# Substitutions in a minibinder against a Streptococcaceae competence protein

The target is a competence protein from Streptococcaceae, or possibly one domain of it.

Target sequence: MLHDEKQDLHFWFQDIDELGKQYRQRGLYLFAGPVGSGKTTLMHELAKSLFKGQQVMSIEDPVEIKQDDMLQLQLNEAIGLTYENLIKLSLRHRPDLLIIGEIRDSETARAVIRASLTGATVFSTIHAKSIRGVYERLLELGVSEEELAVVLQGVCYQRLIGGGGIVDFASKDYQDHQPTSWNEQIDQLLKDGHITSLQAETEKIIYS

Starting binder sequence: DDDDDDEKADEVLKKLSKEDFETLEKMYKFFLKRNGELYGFFTISIKAYVKFLIRFLNSDFVEALIKLMQ

Predicted structure:
């Protein structure tokens, strides 16, 4: 019963329809944040909004929430149903959107890049502490800057703060991304009394 | 060959539970909708779709794939 309940994610400053305007180009879009940030929920909500009535497939490990409006594939590595194999199968079905649950290793990162090169739009998640952190993590996983320049169309970074979501987005210059919008949102939460001064200090993003 | 794939497809279809067959139908309709749009009036049978899956995945894993779809 609890597993079947739909969660509504509250965002402090973002309108899903306005955020969706950032997702107009074909290519790879990443949803980043720590565990429990709501990044997967946002990814699915955007997928529903942007690709309504279109062909959506997902590859997940495991499928946690059934989605009647897409075809959800579950991993089973013990029998060869890996991200790589399921991505290849999914592309033969010619989806308008392919959702890949998480990039956790180099093999998955490679498969995601190759999928993005075929012309389908790809959504995936990745753990990171900032938008710059996403870019650095992809390089550590063996993806080249040249490959990212071709396929990566956006990075959305998210945390759950004070009971609601805070979101930042970049469509270019990921390694030099400035957290101005993020820190302004944190300041606004403080001014509105939704978080303490200590929480604001903790949640601000500051590069040295 | 093609006759061998026919027998393998029949075996897969015979083994499916009602629930697994409903899952296969979802996969098939998804595939047809996209490929039908590209070819207009052209369609393939569900058995032909199973033969596609057998050729793509090596035959031993098709039933397992179907059980893992949602």
């Amino acid at each position: 019963m609890l597993h079947d309940e739909k969660q509504d994610l509250h965002f402090w400053f973002q309108d899903i329809d306005e955020l969706g305007k950032q997702y107009r180009q074909r290519g790879l879009y990443l949803f980043a944040g720590p565990v429990g940030s709501g990044k997967t929920t946002l990814m699915h909500e955007l997928a529903k909004s942007l690709f309504k009535g279109q062909q959506v497939m997902s590859i997940e490990d495991p499928v946690e929430i059934k989605q009647d409006d897409m075809l959800q594939l579950q991993l089973n590595e013990a029998i060869g149903l890996t991200y790589e194999n399921l991505i290849k199968l999914s592309l033969r079905h010619r989806p308008d959107l392919l959702i890949i649950g998480e990039i956790r290793d180099s093999e998955t990162a490679r498969a995601v890049i190759r999928a993005s090169l075929t012309g389908a739009t790809v959504f995936s998640t990745i753990h990171a502490k900032s938008i710059r952190g996403v870019y650095e993590r992809l390089l550590e996983l063996g993806v080249s800057e040249e490959e990212l320049a071709v396929v990566l169309q956006g990075v959305c970074y998210q945390r759950l703060i004070g009971g609601g979501g805070i979101v930042d987005f970049a469509s270019k210059d990921y390694q030099d991304h400035q957290p101005t919008s993020w820190n302004e949102q944190i300041d606004q939460l403080l001014k509105d009394g939704h978080i303490t001064s200590l929480q604001a200090e903790t949640e601000k993003i500051i590069y040295s | 060959d093609d006759d061998d794939d026919d027998e393998k497809a029949d075996e897969v279809l015979k083994k499916l539970s009602k629930e697994d067959f409903e899952t296969l139908e979802k996969m098939y309709k998804f595939f047809l909708k996209r490929n039908g749009e590209l070819y207009g009036f052209f369609t393939i049978s569900i058995k032909a779709y199973v033969k596609f899956l057998i050729r793509f995945l090596n035959s031993d894993f098709v039933e397992a794939l179907i059980k893992l779809m949602q």

All structures and binding outcomes here are computer predictions, not measurements.

## 1. Phe56→Asp + Leu68→Asn

After Phe56→Asp + Leu68→Asn, the binder is predicted to hold the target more tightly than the starting design does. Binder Phe56, in helix 3, lies against target Lys88, Leu89 and Arg92, whereas aspartate forms a salt bridge with Arg92. In helix 4, Leu68 rests on target Asn76; asparagine hydrogen-bonds to that residue, reaches target Leu81 and still bonds to the backbone of target Gln74. Giving polar target residues polar partners plausibly helps, although neither substitution is tested alone. Both are carried forward in the best design so far, the incumbent.

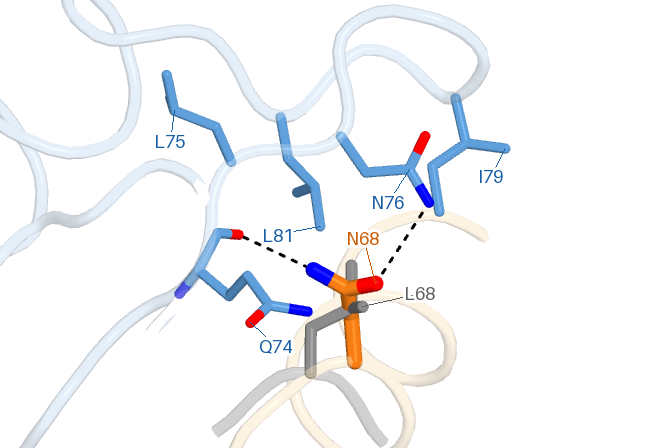
Leu68→Asn, with the old side chain in gray, the new one in orange, and target residues including Gln74, Asn76 and Leu81 in blue. In every panel, a dashed line is a polar contact in that particular model; the text follows the consensus of the predictions, so the two can differ.

## 2. Leu65→Trp

If Leu65→Trp is made, the incumbent is expected to remain the better binder. Leu65 of binder helix 4 sits against target Leu81 and Leu89. The variant cannot be placed reliably on the target, so its contacts are unknown, but the indole may be too bulky for this leucine patch. Leucine stays.

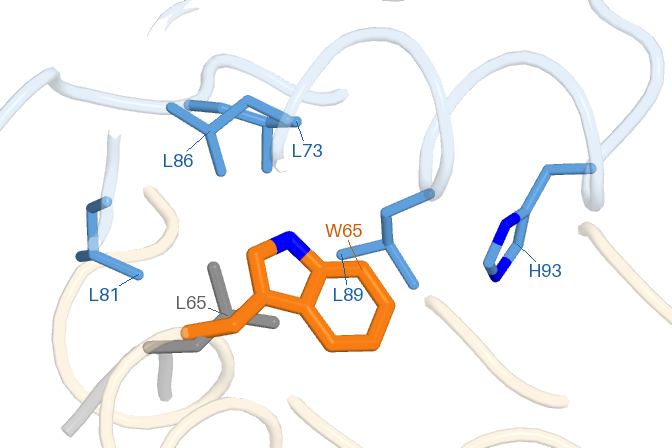
Leu65→Trp beside target Leu73, Leu81, Leu86 and Leu89.

## 3. Phe30→Gly + Asn35→Phe

Computationally, the variant carrying Phe30→Gly + Asn35→Phe binds far less favorably than the incumbent and is discarded. Phe30, in binder helix 2, contacts target Gln55, Val56, Met57, Leu71 and His93, while binder Asn35 only grazes target Arg94. No dependable complex emerges for the variant. Glycine removes a well-packed ring and tends to destabilize helices, making it the likelier cause, though the two effects are not separated.

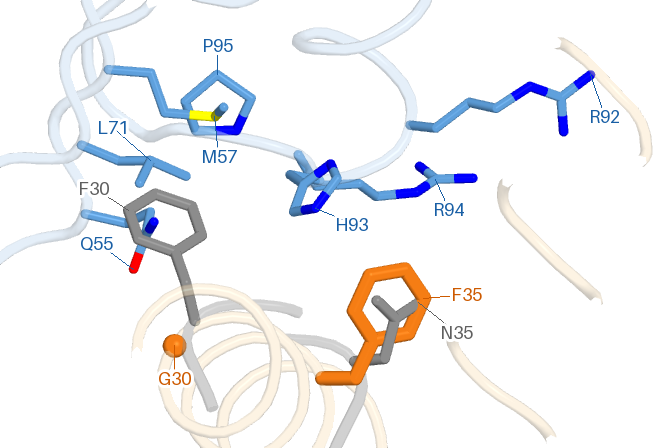
Phe30→Gly + Asn35→Phe with target Gln55, Met57, Leu71, His93 and Arg94.

## 4. Phe30→Trp

Phe30→Trp greatly loosens the binder's predicted grip. The packing of phenylalanine among target Met57, Leu71 and His93 gives way to an uncertain binding arrangement. Because this substitution stands alone, it shows that aromatic character is not enough, and suggests that the site cannot accommodate a larger ring system. Phe30 is retained.

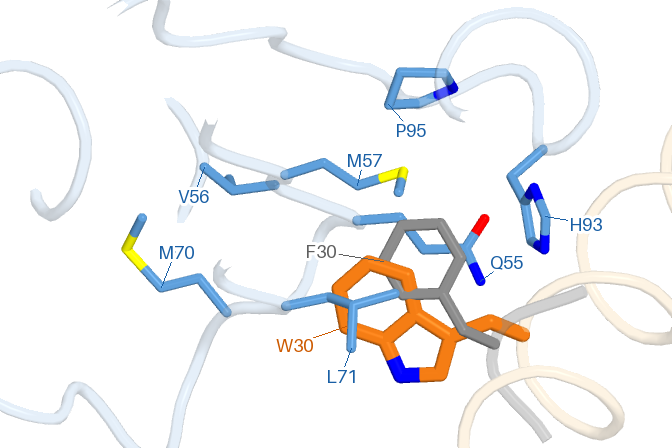
Phe30→Trp among target Gln55, Val56, Met57, Leu71 and His93.

## 5. Lys26→Ala + Phe30→Tyr

After Lys26→Ala + Phe30→Tyr, the modelled binder holds the target more loosely than the incumbent does. Lys26, in binder helix 2, hydrogen-bonds to the backbone of target Asp68 and Met70 and leans on Leu71. Alanine cannot make those bonds, and tyrosine brings a hydroxyl into a largely nonpolar site. Either could be responsible, and the variant's placement is too uncertain to tell. Neither is kept.

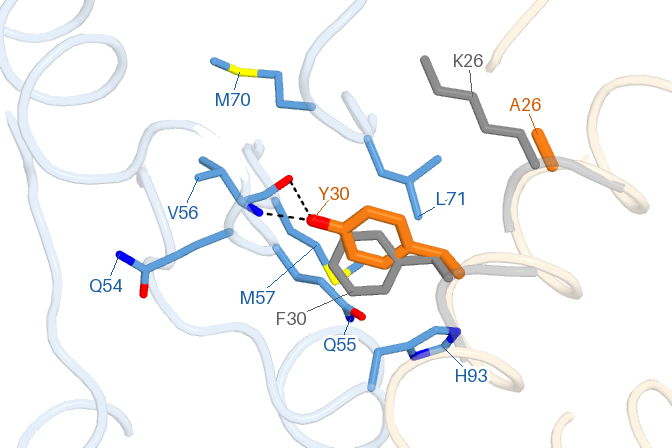
Lys26→Ala + Phe30→Tyr with target Gln55, Met57, Met70, Leu71 and His93.

## 6. Met69→Val

With Met69→Val, the variant is predicted to outperform the incumbent as a binder. Met69, in the binder's terminal loop, touches target Leu71 and Leu73, while valine touches only Leu73. However, binder Asn68 and Gln70 now pair backbone to backbone with target Gln74 and Gln72, and binder Ala64 meets target Ile79. The β-branched valine may favor an extended tail that aligns with the target strand. It is adopted.

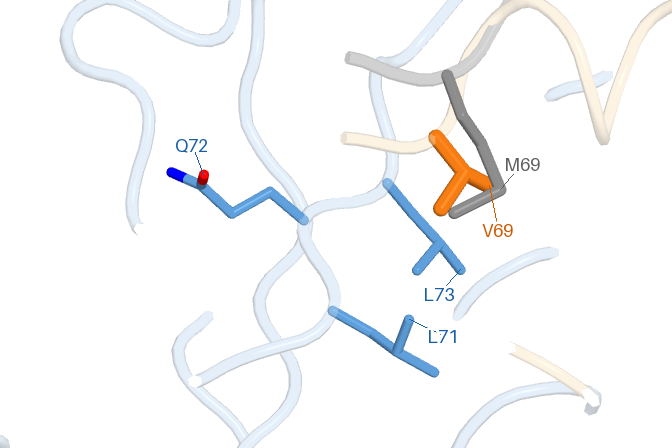
Met69→Val alongside target Leu71, Gln72 and Leu73.

## 7. Lys26→Arg

In the calculation, the Lys26→Arg variant binds comparably to the incumbent. Both side chains hydrogen-bond to the backbone of target Met70 and rest on Leu71, so either long, basic residue appears to serve. The incumbent is unchanged.

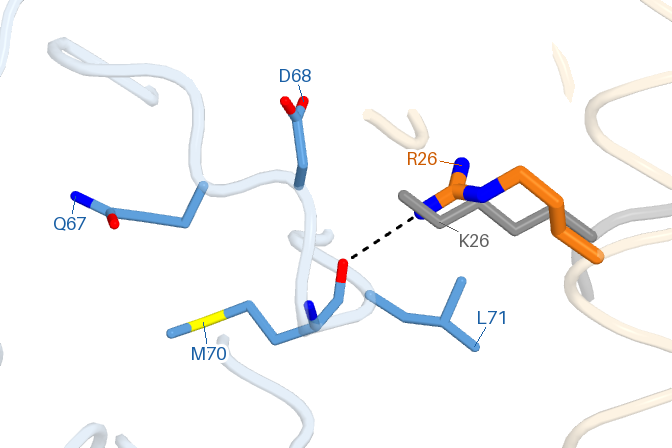
Lys26→Arg near target Asp68, Met70 and Leu71.

## 8. Tyr49→Arg

Tyr49→Arg sharply weakens the computed hold on the target. Tyr49, in binder helix 3, both packs against target His93 and hydrogen-bonds to it. The variant yields no trustworthy bound structure. Arginine presumably loses the fit of the ring, and it adds positive charge near a histidine flanked by target Arg92 and Arg94. Tyrosine stays.

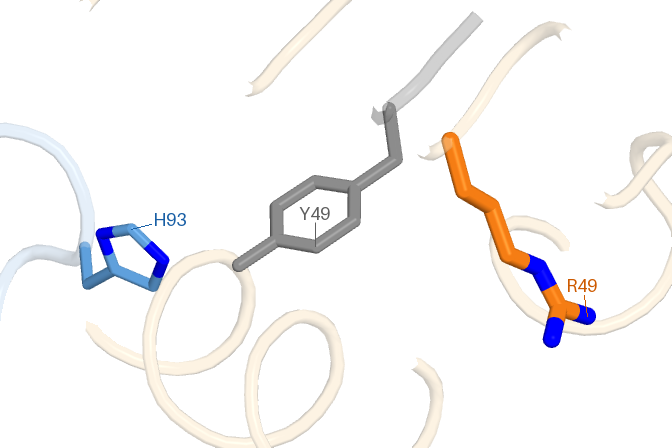
Tyr49→Arg beside target His93, with the variant superimposed on the earlier design's pose.

## 9. Phe61→Gln

After Phe61→Gln, the binder is expected to hold on more tightly than the incumbent. Phe61, in binder helix 4, scarcely reaches target Ile79. Glutamine hydrogen-bonds to that residue's backbone and lies against both it and target Leu81, so this loop seems to reward a side chain that can engage its main chain. Elsewhere, binder Lys33 and Leu53 gain packing, while binder Leu65 loses contact with target Leu81 and Leu89 and binder Asn68 loses its backbone pairing. Gln61 is carried forward.

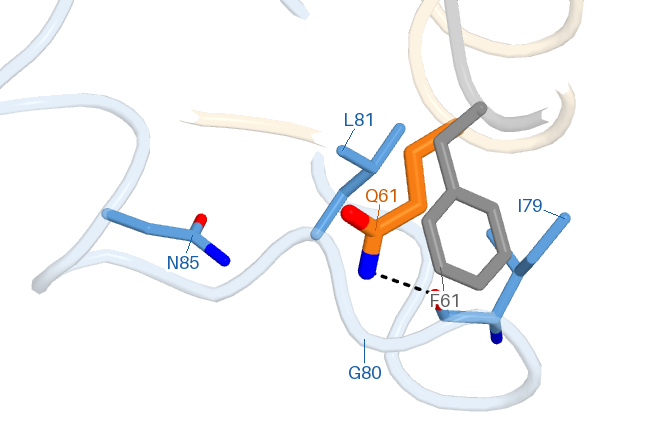
Phe61→Gln with target Ile79, Gly80, Leu81 and Asn85.

## 10. Phe30→Glu + Asn35→Arg + Gln70→Lys

If Phe30→Glu + Asn35→Arg + Gln70→Lys goes ahead, the incumbent is predicted to be by far the better binder. Binder Glu30 keeps the backbone hydrogen bond to target Gln55, but of the ring's packing partners only Leu71 remains. Binder Met27 and Lys33 also lose contacts. Binder Arg35 gains a bond to the backbone of target Arg92, and Lys70 reproduces the glutamine's contacts. Lost packing at position 30 is thus the most plausible cause, though it is not isolated here. All three substitutions are dropped.

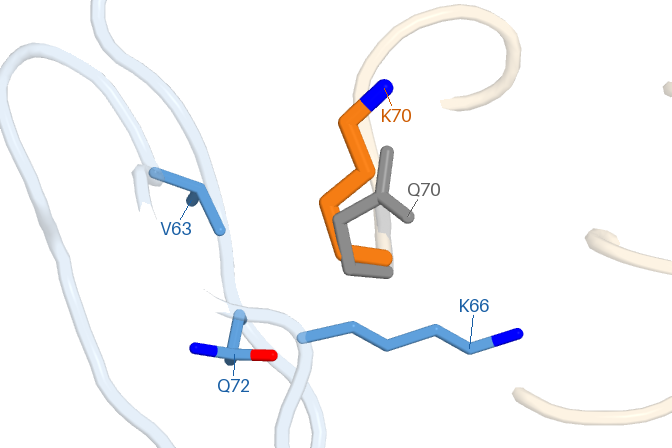
Gln70→Lys next to target Val63, Lys66 and Gln72.

## 11. Arg55→Lys

Computationally, the binder carrying Arg55→Lys binds about as well as the incumbent. Arg55 of binder helix 3 lies close to the similarly charged target Arg92, which lysine only brushes. The charge is conserved and no bond is gained, which may explain the lack of effect. Arginine remains.

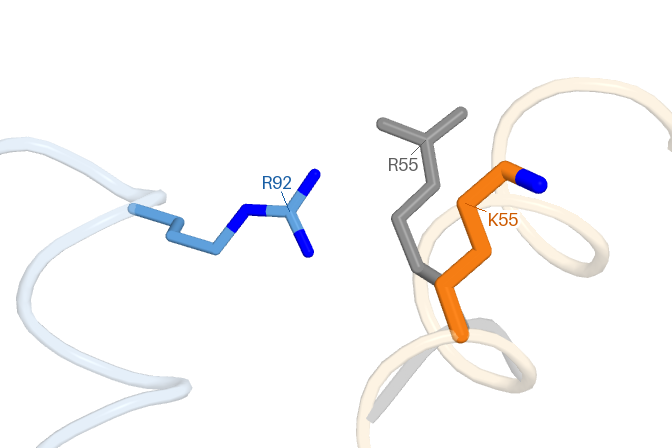
Arg55→Lys with target Arg92.

## 12. Phe52→Ala + Ala64→Leu

Phe52→Ala + Ala64→Leu leaves the predicted grip about as it was. In binder helix 3, Ala52 still touches target Arg92, as the ring does. In helix 4, Leu64 extends the alanine's contact with target Ile79 to Asn76 and Leu81. A gain at one site may offset a loss at the other, or both may be neutral; the contacts do not settle this. Neither is adopted.

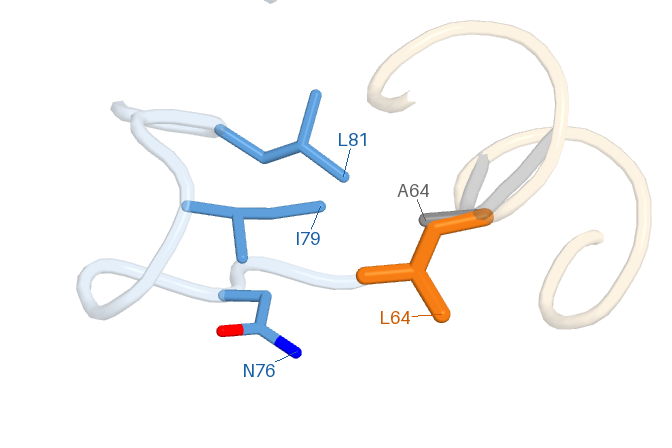
Ala64→Leu beside target Asn76, Ile79 and Leu81.

## 13. Arg34→Lys + Ala64→Val

After Arg34→Lys + Ala64→Val, the modelled binder holds the target more tightly than the incumbent does. In helix 2, Lys34 preserves the salt bridge to target Asp96 and adds packing against target Gln55. It gives up a hydrogen bond to the backbone of target Arg94 but also avoids a close approach to that residue's positive charge. Binder Val64 covers target Asn76, Ile79 and Leu81, where alanine meets only Ile79. Reduced repulsion, fuller packing or both may account for the gain, and the pair is kept.

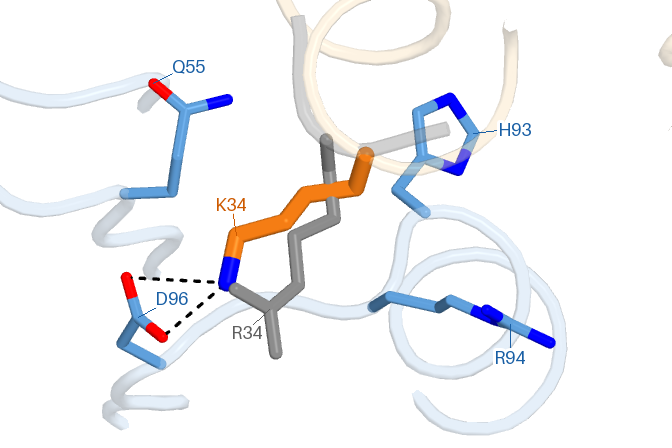
Arg34→Lys with target Gln55, His93, Arg94 and Asp96.

## 14. Val64→Leu + Gln70→Val

If Val64→Leu + Gln70→Val is introduced, the incumbent is expected to be much the better binder. Binder Leu64 now touches only target Ile79, binder Gln61 loses its packing against that loop, and binder Leu57 loses target Leu81. At the binder's terminus, Val70 keeps the backbone pairing with target Gln72 but trades packing against target Leu2 and Gln72 for Lys66. Since Leu64 is tolerated in variant 12, its size alone is an insufficient explanation; its surroundings or the loss of glutamine may matter. The incumbent stands.

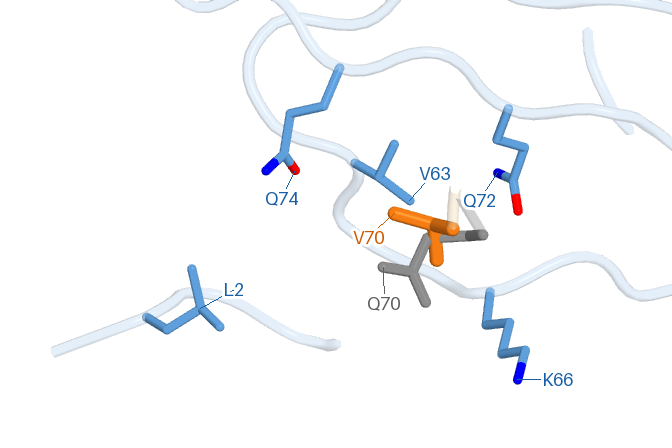
Gln70→Val near target Leu2, Val63, Lys66 and Gln72.

## 15. Lys26→Arg + Phe31→Tyr + Asp56→Tyr

In the prediction, the variant carrying Lys26→Arg + Phe31→Tyr + Asp56→Tyr binds more favorably than the incumbent. Binder Tyr56 replaces the salt bridge to target Arg92 with a hydrogen bond and lies against both Arg92 and Leu89. Nearby, binder Phe52 gains contact with target Leu89 and His93, while binder Leu57 loses Leu89. In helix 2, Tyr31 rests on target His93 as phenylalanine does, and Arg26 bonds to the backbone of target Met70 instead of touching Leu71. Position 56 is an attractive explanation, given that Lys26→Arg alone is neutral in variant 7, but its contribution is not isolated. All three are carried forward.

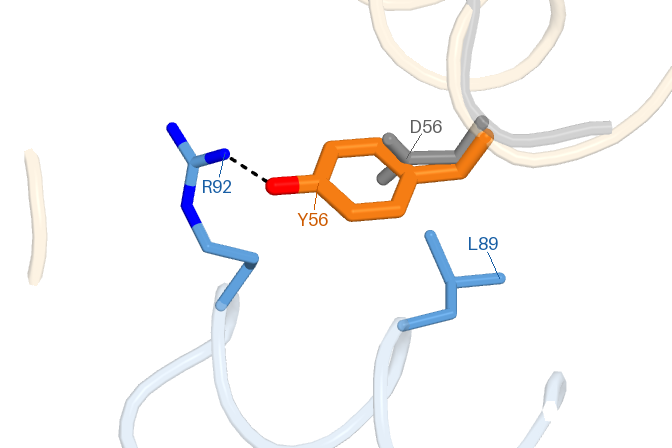
Asp56→Tyr with target Leu89 and Arg92.

## The resulting design and the target's preferences

Variant 15 is the best design overall and is predicted to bind far better than the start. It carries Lys26→Arg + Phe31→Tyr + Arg34→Lys + Phe56→Tyr + Phe61→Gln + Ala64→Val + Leu68→Asn + Met69→Val.

Final binder sequence: DDDDDDEKADEVLKKLSKEDFETLERMYKFYLKKNGELYGFFTISIKAYVKFLIRYLNSDQVEVLIKNVQ

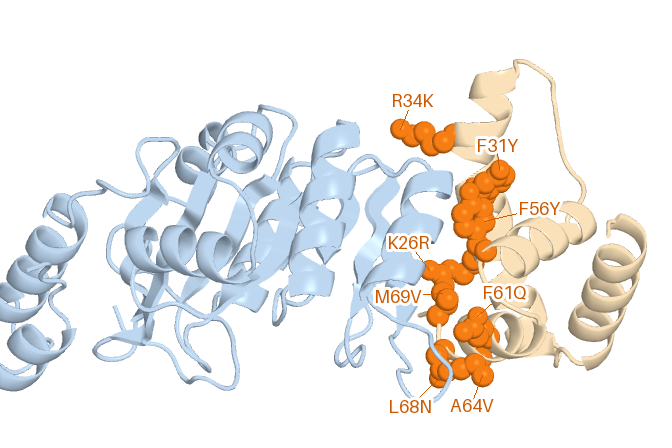
The whole final complex, with the target in pale blue, the binder in pale orange and side chains that differ from the start as orange spheres.

The predictions favor two aromatic anchors on the binder: Phe30, seated among target Met57, Leu71 and His93, and Tyr49, bonded to His93. Single substitutions also support glutamine at binder position 61, engaging the backbone of the target's Ile79 loop, and valine at 69, in a tail that pairs with the target strand at Gln72.

Combined substitutions lend weaker support to valine at binder position 64, asparagine at 68, lysine at 34 facing target Asp96, and a side chain at 56 that bonds to target Arg92, with tyrosine also covering Leu89. Binder position 26 accepts lysine or arginine.

The predictions disfavor tryptophan at binder position 65, arginine at 49 and every tested variant that replaces Phe30. Both variants that replace binder Gln70 also fare badly, though each carries other changes. Overall, the modelled target prefers a binder that leaves the central rings intact and adds hydrogen bonds and close-fitting packing around them.